Designing a nanobody against a PatA-like N-terminal domain

A histidine on a strand of this bacterial PatA-like N-terminal domain meets the starting nanobody's CDR1 and CDR3 loops, at a site that mixes hydrophobic and charged side chains. Every structure and outcome here is a computer prediction, and none has been measured.

Target sequence: MNMARSGKISSGMSGELIYINPVELFQLINSGGKSGKVDLIFHDGHATILFKEGEIIHASFADLKGKEALFALLSKRKGSFTYNTELAKKYEDLPVLGGFMGLLMEGLQRLDEEQGK

Starting nanobody: DVQLVESGGGLVQAGGSLGLSCAASGTTIGENPVGWYRQAPGKQREMVATSINSGILVYADSAKGRFTISRDNAKNTVYLQMNSLKPEDTAVYYCNYVDKDDVEPFRNYWGQGTQVTVSS

Structure prediction before any mutation:
């Protein structure tokens, strides 16, 4: 990975989505069992994803939330992200949105159906 | 009640400059994400500039080198300085705020918008 820290991030990493797309980024966080907050900035909105021990416990994107927000991100290829490994304690008890692999498969299946039109 | 009030819009000649402000009330901006978006007639809303925190700034390609986002936490206000304005910058400009501490975490808030018109 040829990404570098892009600023004054105290604990985490940042980069451009043209080098690591959202699916790859989320898979890295999931496979590492990591927690924290991802901010993703697109030309059409701002997304926030919370992870706890690799599982997604929150997703928001512009005016969307939950699974709809998450699925809208999976096809994004241009934008910026910042990952902070700290997860505020008030979010630690949020329920998972679903099992990570199940969410990913459902979202990618939706993308395949849209493209097969 | 969180409110965002934009001001500073108006009519300006091409090549000119204009400064927008977004005053927040009912919340403290702090290190929360803030941004500026715009919507021209018949087009979808688009991001112009985002400050994820005070240290990380993101600009749309169309704004790079001409626009500057900044924040003043003492005044609880976000700014967009727009220079070298072009007719294509004509749009309603909206302030965006993401409140990480709300009851619904990371809820997006939007201002009412301020009209910017750039005459050729």
């Amino acid at each position: 990975m040829n990404m570098a820290r892009s600023g004054k991030i105290s604990s985490g990493m940042s980069g451009e989505l043209i080098y690591i797309n959202p699916v790859e980024l989320f898979q890295l966080i999931n496979s590492g069992g990591k927690s924290g907050k991802v901010d993703l900035i697109f030309h059409d909105g701002h997304a926030t994803i919370l992870f706890k021990e690799g599982e997604i416990i929150h997703a928001s994107f512009a005016d969307l939330k939950g699974k709809e927000a998450l699925f809208a991100l999976l096809s994004k290829r241009k934008g910026s992200f910042t990952y902070n490994t700290e997860l505020a304690k008030k979010y630690e008890d949020l329920p998972v949105l679903g099992g990570f692999m199940g969410l990913l498969m459902e979202g990618l299946q939706r993308l395949d159906e849209e493209q097969g039109k | 009640d969180v409110q965002l009030v934009e001001s500073g819009g108006g009519l300006v000649q091409a090549g000119g400059s204009l400064g927008l402000s977004c005053a927040a009330s009912g919340t403290t901006i702090g290190e929360n994400p803030v941004g500026w978006y715009r919507q021209a007639p018949g087009k979808q809303r688009e991001m112009v500039a985002t400050s994820i925190n005070s240290g990380i700034l993101v600009y749309a390609d169309s704004a790079k080198g001409r626009f500057t986002i900044s924040r003043d936490n003492a005044k609880n206000t976000v700014y967009l300085q727009m220079n070298s304005l072009k007719p294509e910058d004509t749009a309603v400009y909206y302030c965006n705020y993401v409140d990480k501490d709300d009851v619904e975490p990371f809820r997006n808030y939007w201002g009412q918008g301020t009209q910017v018109t750039v005459s050729s």

Numbering runs sequentially along each chain and follows no antibody scheme. Each mutation is made in the nanobody and compared with the working design, the best one so far.

1. Does F106Y do anything to binding at all? Not really, it is predicted to be neutral. In CDR3, Phe106 rests against the target's Lys37, Thr48, Leu50, His58 and Tyr91. Tyrosine keeps these contacts except His58, and its backbone hydrogen-bonds to the target's Ser60. The similar ring seems to do a similar job, and Phe106 stays.

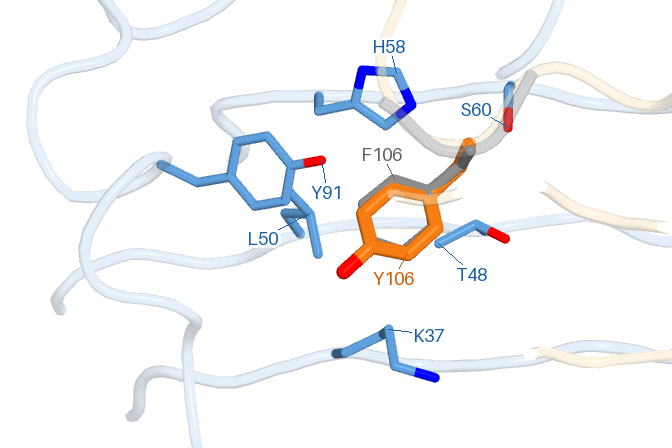
F106Y, with the old side chain in gray, the new one in orange, and target residues including Thr48, His58 and Tyr91 in blue. Throughout, dashed lines are the polar contacts of just the one model drawn; a bond that most other predictions lack is treated as absent in the text.

2. Would the nanobody bind better or worse after K100Q? Better, the prediction says. Lys100 in CDR3 offers only a backbone hydrogen bond to the target's Tyr91. Glutamine keeps it and adds hydrogen bonds to the target's Lys37, Asp39 and Thr48. An amide can both donate and accept, and it probably also relieves repulsion from Lys37. K100Q enters the working design.

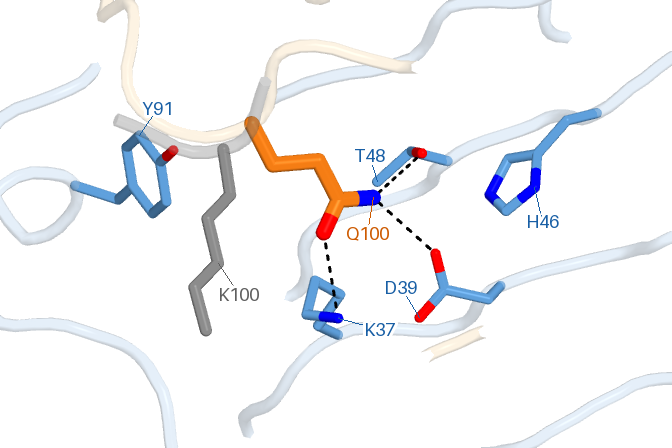
K100Q with the target's Lys37, Asp39, Thr48 and Tyr91.

3. Does binding rise after P105K? Yes, predicted binding rises. Pro105 in CDR3 lies against the target's Lys65, which the new lysine only grazes. The gains come nearby: the nanobody's Val103, Glu104 and Arg107 pick up contacts with the target's Tyr91, Lys65 and Asp63, respectively. Removing the rigid proline may let the loop settle, and the mutation is kept.

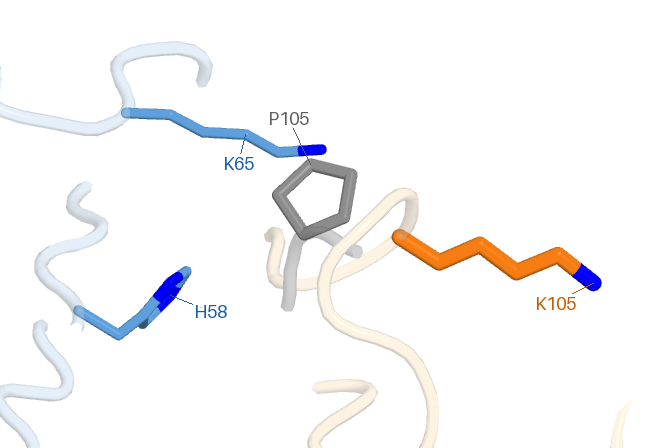
P105K with the target's His58 and Lys65.

4. What is the binding outcome of F106W? A predicted reduction. Tryptophan retains the phenylalanine's contacts and hydrogen-bonds to the target's Ser60, but the nanobody's Gln100 loses its hydrogen bond to the target's Asp39 and its packing against Lys37. The larger ring may displace the loop, so Phe106 remains.

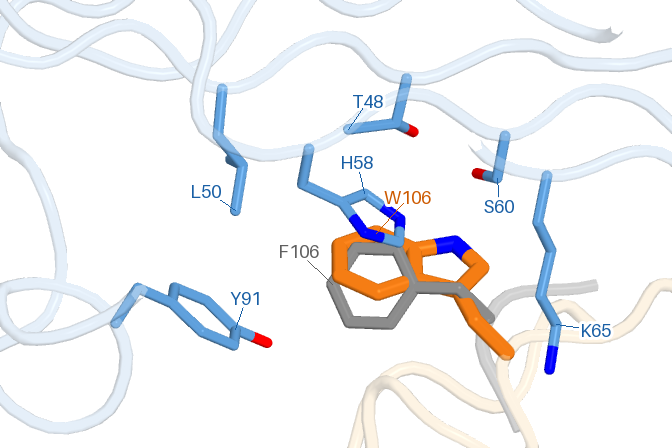
F106W with the target's Thr48, Leu50, His58, Ser60 and Tyr91.

5. Is Q100W a good idea or a bad idea for binding? A bad idea, as predicted binding drops sharply. Glutamine hydrogen-bonds to the target's Lys37, Asp39 and Thr48, while the tryptophan design finds no reliable placement on the target. A bulky ring plausibly cannot fit this polar spot, and Gln100 is retained.

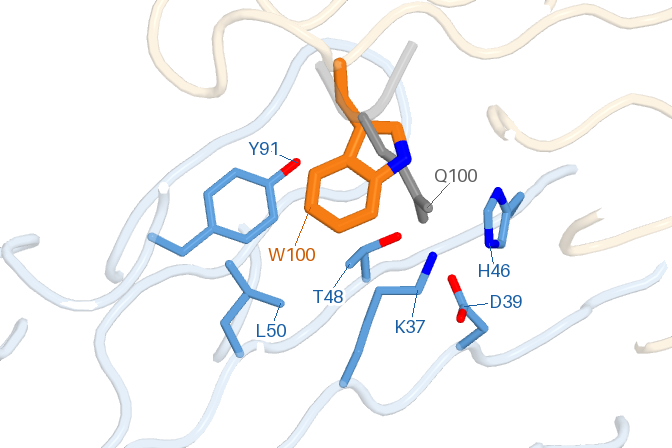
Q100W with the target's Lys37, Asp39, Thr48 and Tyr91.

6. Does R107H do anything to binding? Yes, it is predicted to weaken it. Arg107 in CDR3 forms a salt bridge with the target's Asp63, whereas histidine makes no lasting contact. Shorter and mostly uncharged, it probably cannot replace that pairing. The arginine stays.

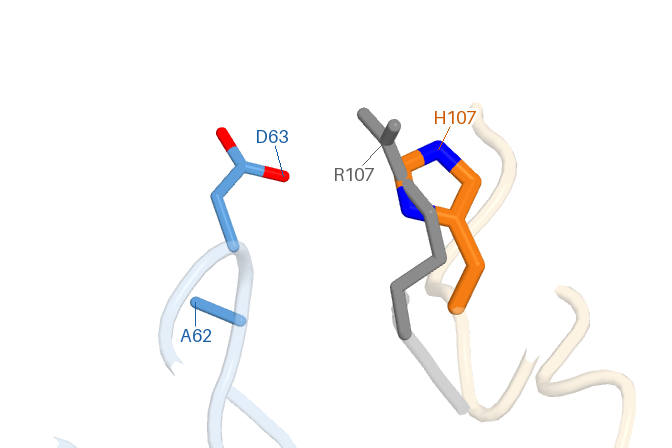
R107H with the target's Ala62 and Asp63.

7. Would binding be better or worse after F106L? Worse, going by the prediction. Leucine still touches the target's Thr48, His58 and Tyr91 but no longer reaches Leu50. It likely covers this patch less well than a flat ring, and the working design is unchanged.

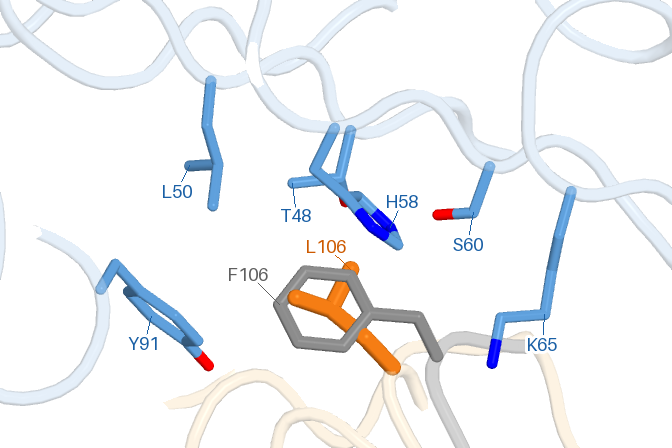
F106L with the target's Thr48, Leu50, His58 and Tyr91.

8. Does binding rise after N108F? No, it is expected to fall. Asn108 in CDR3 hydrogen-bonds to the backbone of the target's His46. Phenylalanine leans on the target's His46 and Ala62 but has no polar group to make that bond. The added packing apparently fails to compensate, so Asn108 remains.

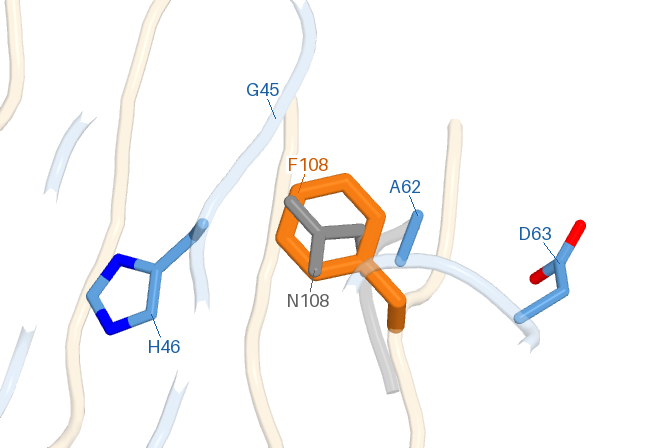
N108F with the target's His46 and Ala62.

9. What is the outcome of V98I? A predicted improvement. At this CDR3 position, both valine and isoleucine sit against the target's His46, and the extra carbon may make a snugger fit. The nanobody's framework residue Met47 also gains a backbone hydrogen bond with the target's His43, but that appears in weaker designs too and is unlikely to explain the gain alone. V98I is carried forward.

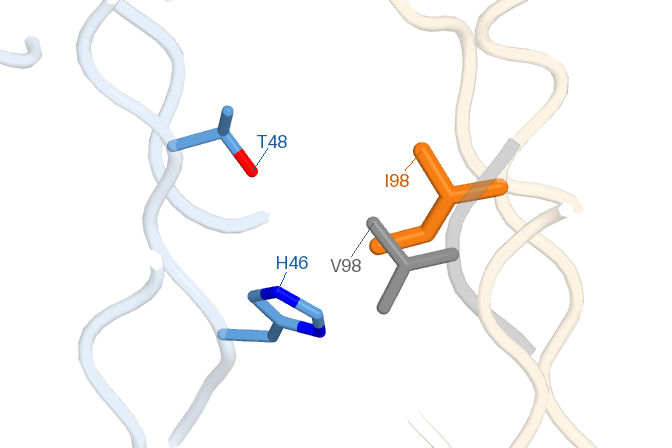
V98I with the target's His46 and Thr48.

10. Is P33L a good or bad idea? A bad one, with a large fall in predicted binding. Leucine touches the target's His46 just as this CDR1 proline does, but the nanobody's Gln100 and Asn108 lose hydrogen bonds to the target's Lys37 and Ala62, respectively. These losses hardly explain so large a fall, and proline's compact, rigid shape may be what matters. Pro33 stays.

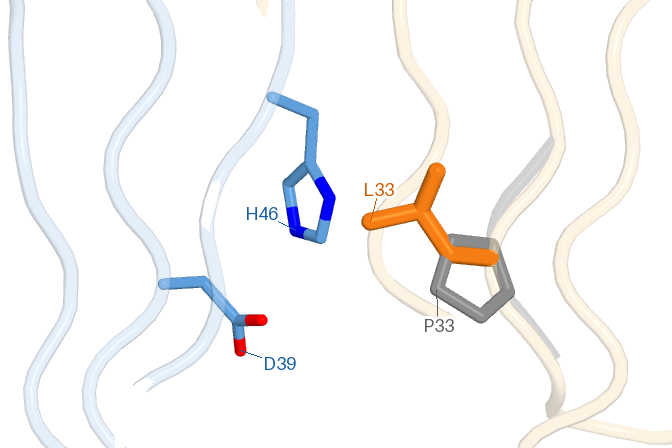
P33L with the target's Asp39 and His46.

11. Does Q100E do anything to binding? Yes, it strengthens it in the prediction. Glutamate trades hydrogen bonds with the target's Lys37 and Thr48 for a salt bridge to Lys37, and keeps the backbone bond to Tyr91. That attraction seems to outweigh the like charge of the target's nearby Asp39. Glu100 joins the working design.

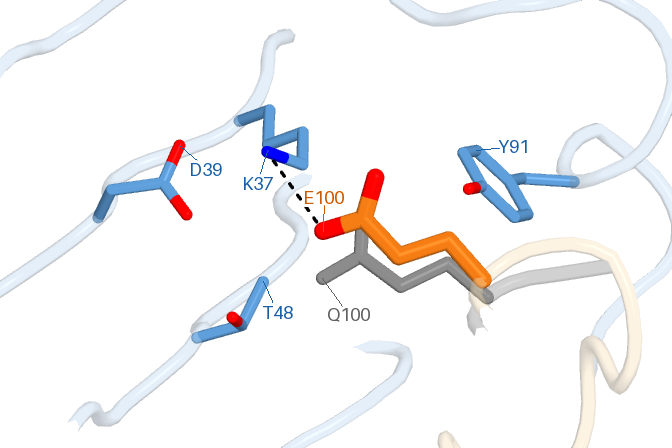
Q100E with the target's Lys37, Asp39, Thr48 and Tyr91.

12. Would the nanobody bind better or worse after D101R? Worse, as modelled. Asp101 in CDR3 makes a salt bridge with Lys90 on a target helix, and arginine hardly meets that lysine. Reversing the charge presumably turns attraction into repulsion, so Asp101 is kept.

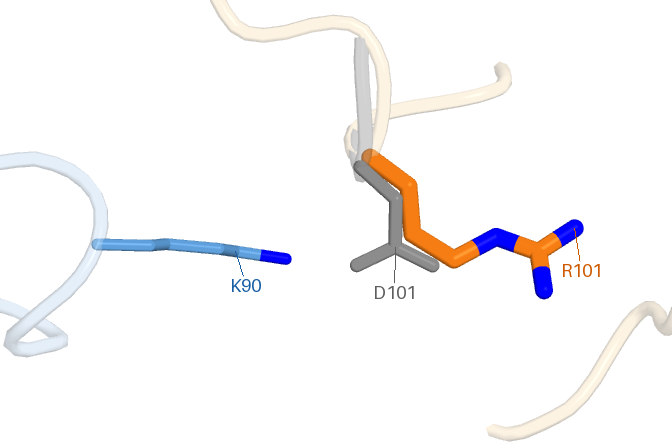
D101R with the target's Lys90.

13. Does binding rise after F106S? No, computed binding falls. Serine gives up the ring's packing on the target's Thr48, His58 and Tyr91, and makes just a backbone hydrogen bond to Lys65. The nanobody's Asp101 also loses its salt bridge. Serine looks too small to anchor the loop, and Phe106 stays.

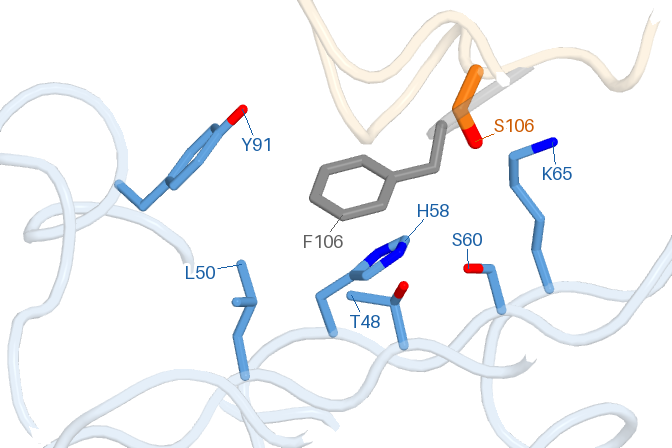
F106S with the target's Thr48, His58, Lys65 and Tyr91.

14. What is the binding outcome of I56L? No meaningful shift is predicted. Ile56 in CDR2 only brushes the target's Thr82, while leucine settles against it. Swapping similar hydrophobic side chains at this light contact seems to matter little, and Ile56 remains.

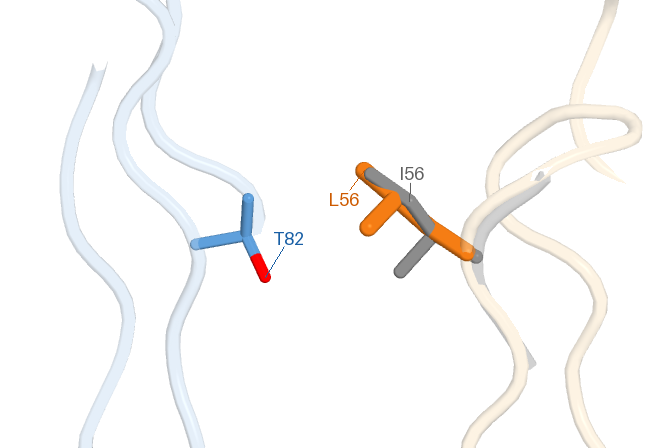
I56L with the target's Thr82.

15. Is I52Y a good or bad idea for binding? A bad idea, since predicted affinity drops. Ile52 in CDR2 rests on the target's Asp39 and Ile41. Tyrosine keeps both, reaches the target's His46 and hydrogen-bonds to Thr82, while the nanobody's Asn53 gains hydrogen bonds too. The contacts do not explain the decline, though the ring may be a strained fit. Ile52 is retained.

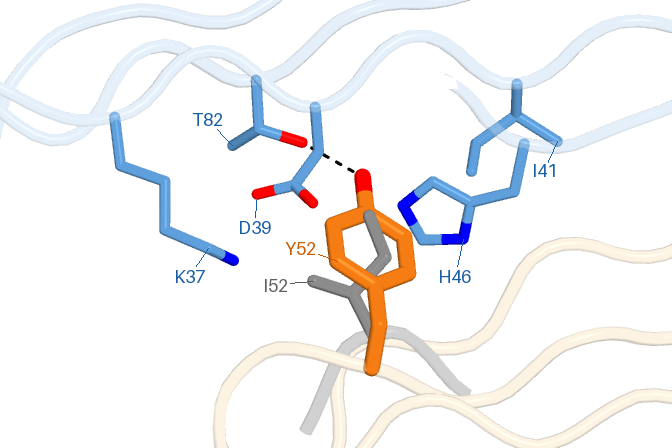
I52Y with the target's Asp39, Ile41, His46 and Thr82.

16. Does K105Y do anything to binding? Not really, it is expected to stay about level. Lys105 makes a backbone hydrogen bond to the target's Lys65, and tyrosine packs against that residue instead. This fits the idea that losing proline matters more than what replaces it. Lys105 stays.

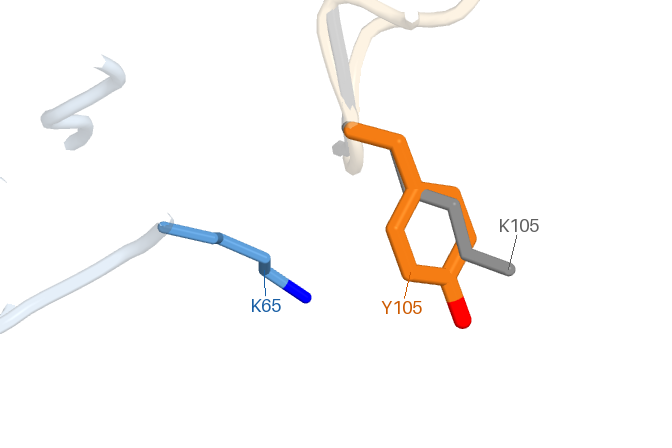
K105Y with the target's Lys65.

The best design overall carries V98I, P105K and K100E, the last reached by way of glutamine. It is predicted to bind far better than the starting nanobody, and its interface is modelled with confidence.

Final nanobody: DVQLVESGGGLVQAGGSLGLSCAASGTTIGENPVGWYRQAPGKQREMVATSINSGILVYADSAKGRFTISRDNAKNTVYLQMNSLKPEDTAVYYCNYIDEDDVEKFRNYWGQGTQVTVSS

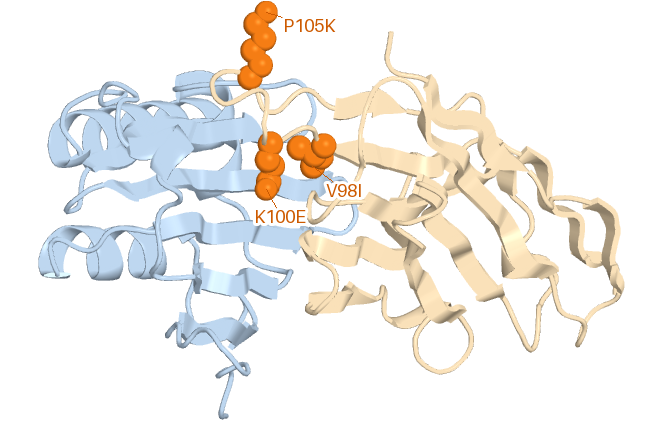
The final complex, with the target in pale blue, the nanobody in pale orange and the side chains that differ from the start as orange spheres.

So what does this target want from a binder? The predictions favor acidic side chains facing its lysines, with the nanobody's Glu100 at Lys37 and Asp101 at Lys90. They favor phenylalanine or tyrosine at nanobody position 106, over the target's patch around Thr48 and Tyr91, and compact hydrophobic residues, Pro33 and Ile98, against the target's His46. The nanobody's Met47, Thr50, Ile52 and Val58 cover the target's Ile41.

Asparagine suits nanobody position 108, where it can hydrogen-bond to the target's backbone. Arginine is preferred to histidine at 107, although its salt bridge is not seen in the final model. Position 56 accepts isoleucine or leucine, and 105 accepts lysine or tyrosine, with proline less favored.

Above all, the predictions argue against tryptophan at nanobody position 100 and leucine at 33. They also disfavor positive charge at 100 or 101, the bulky rings tried at 52 and 108, and tryptophan, leucine or serine at 106.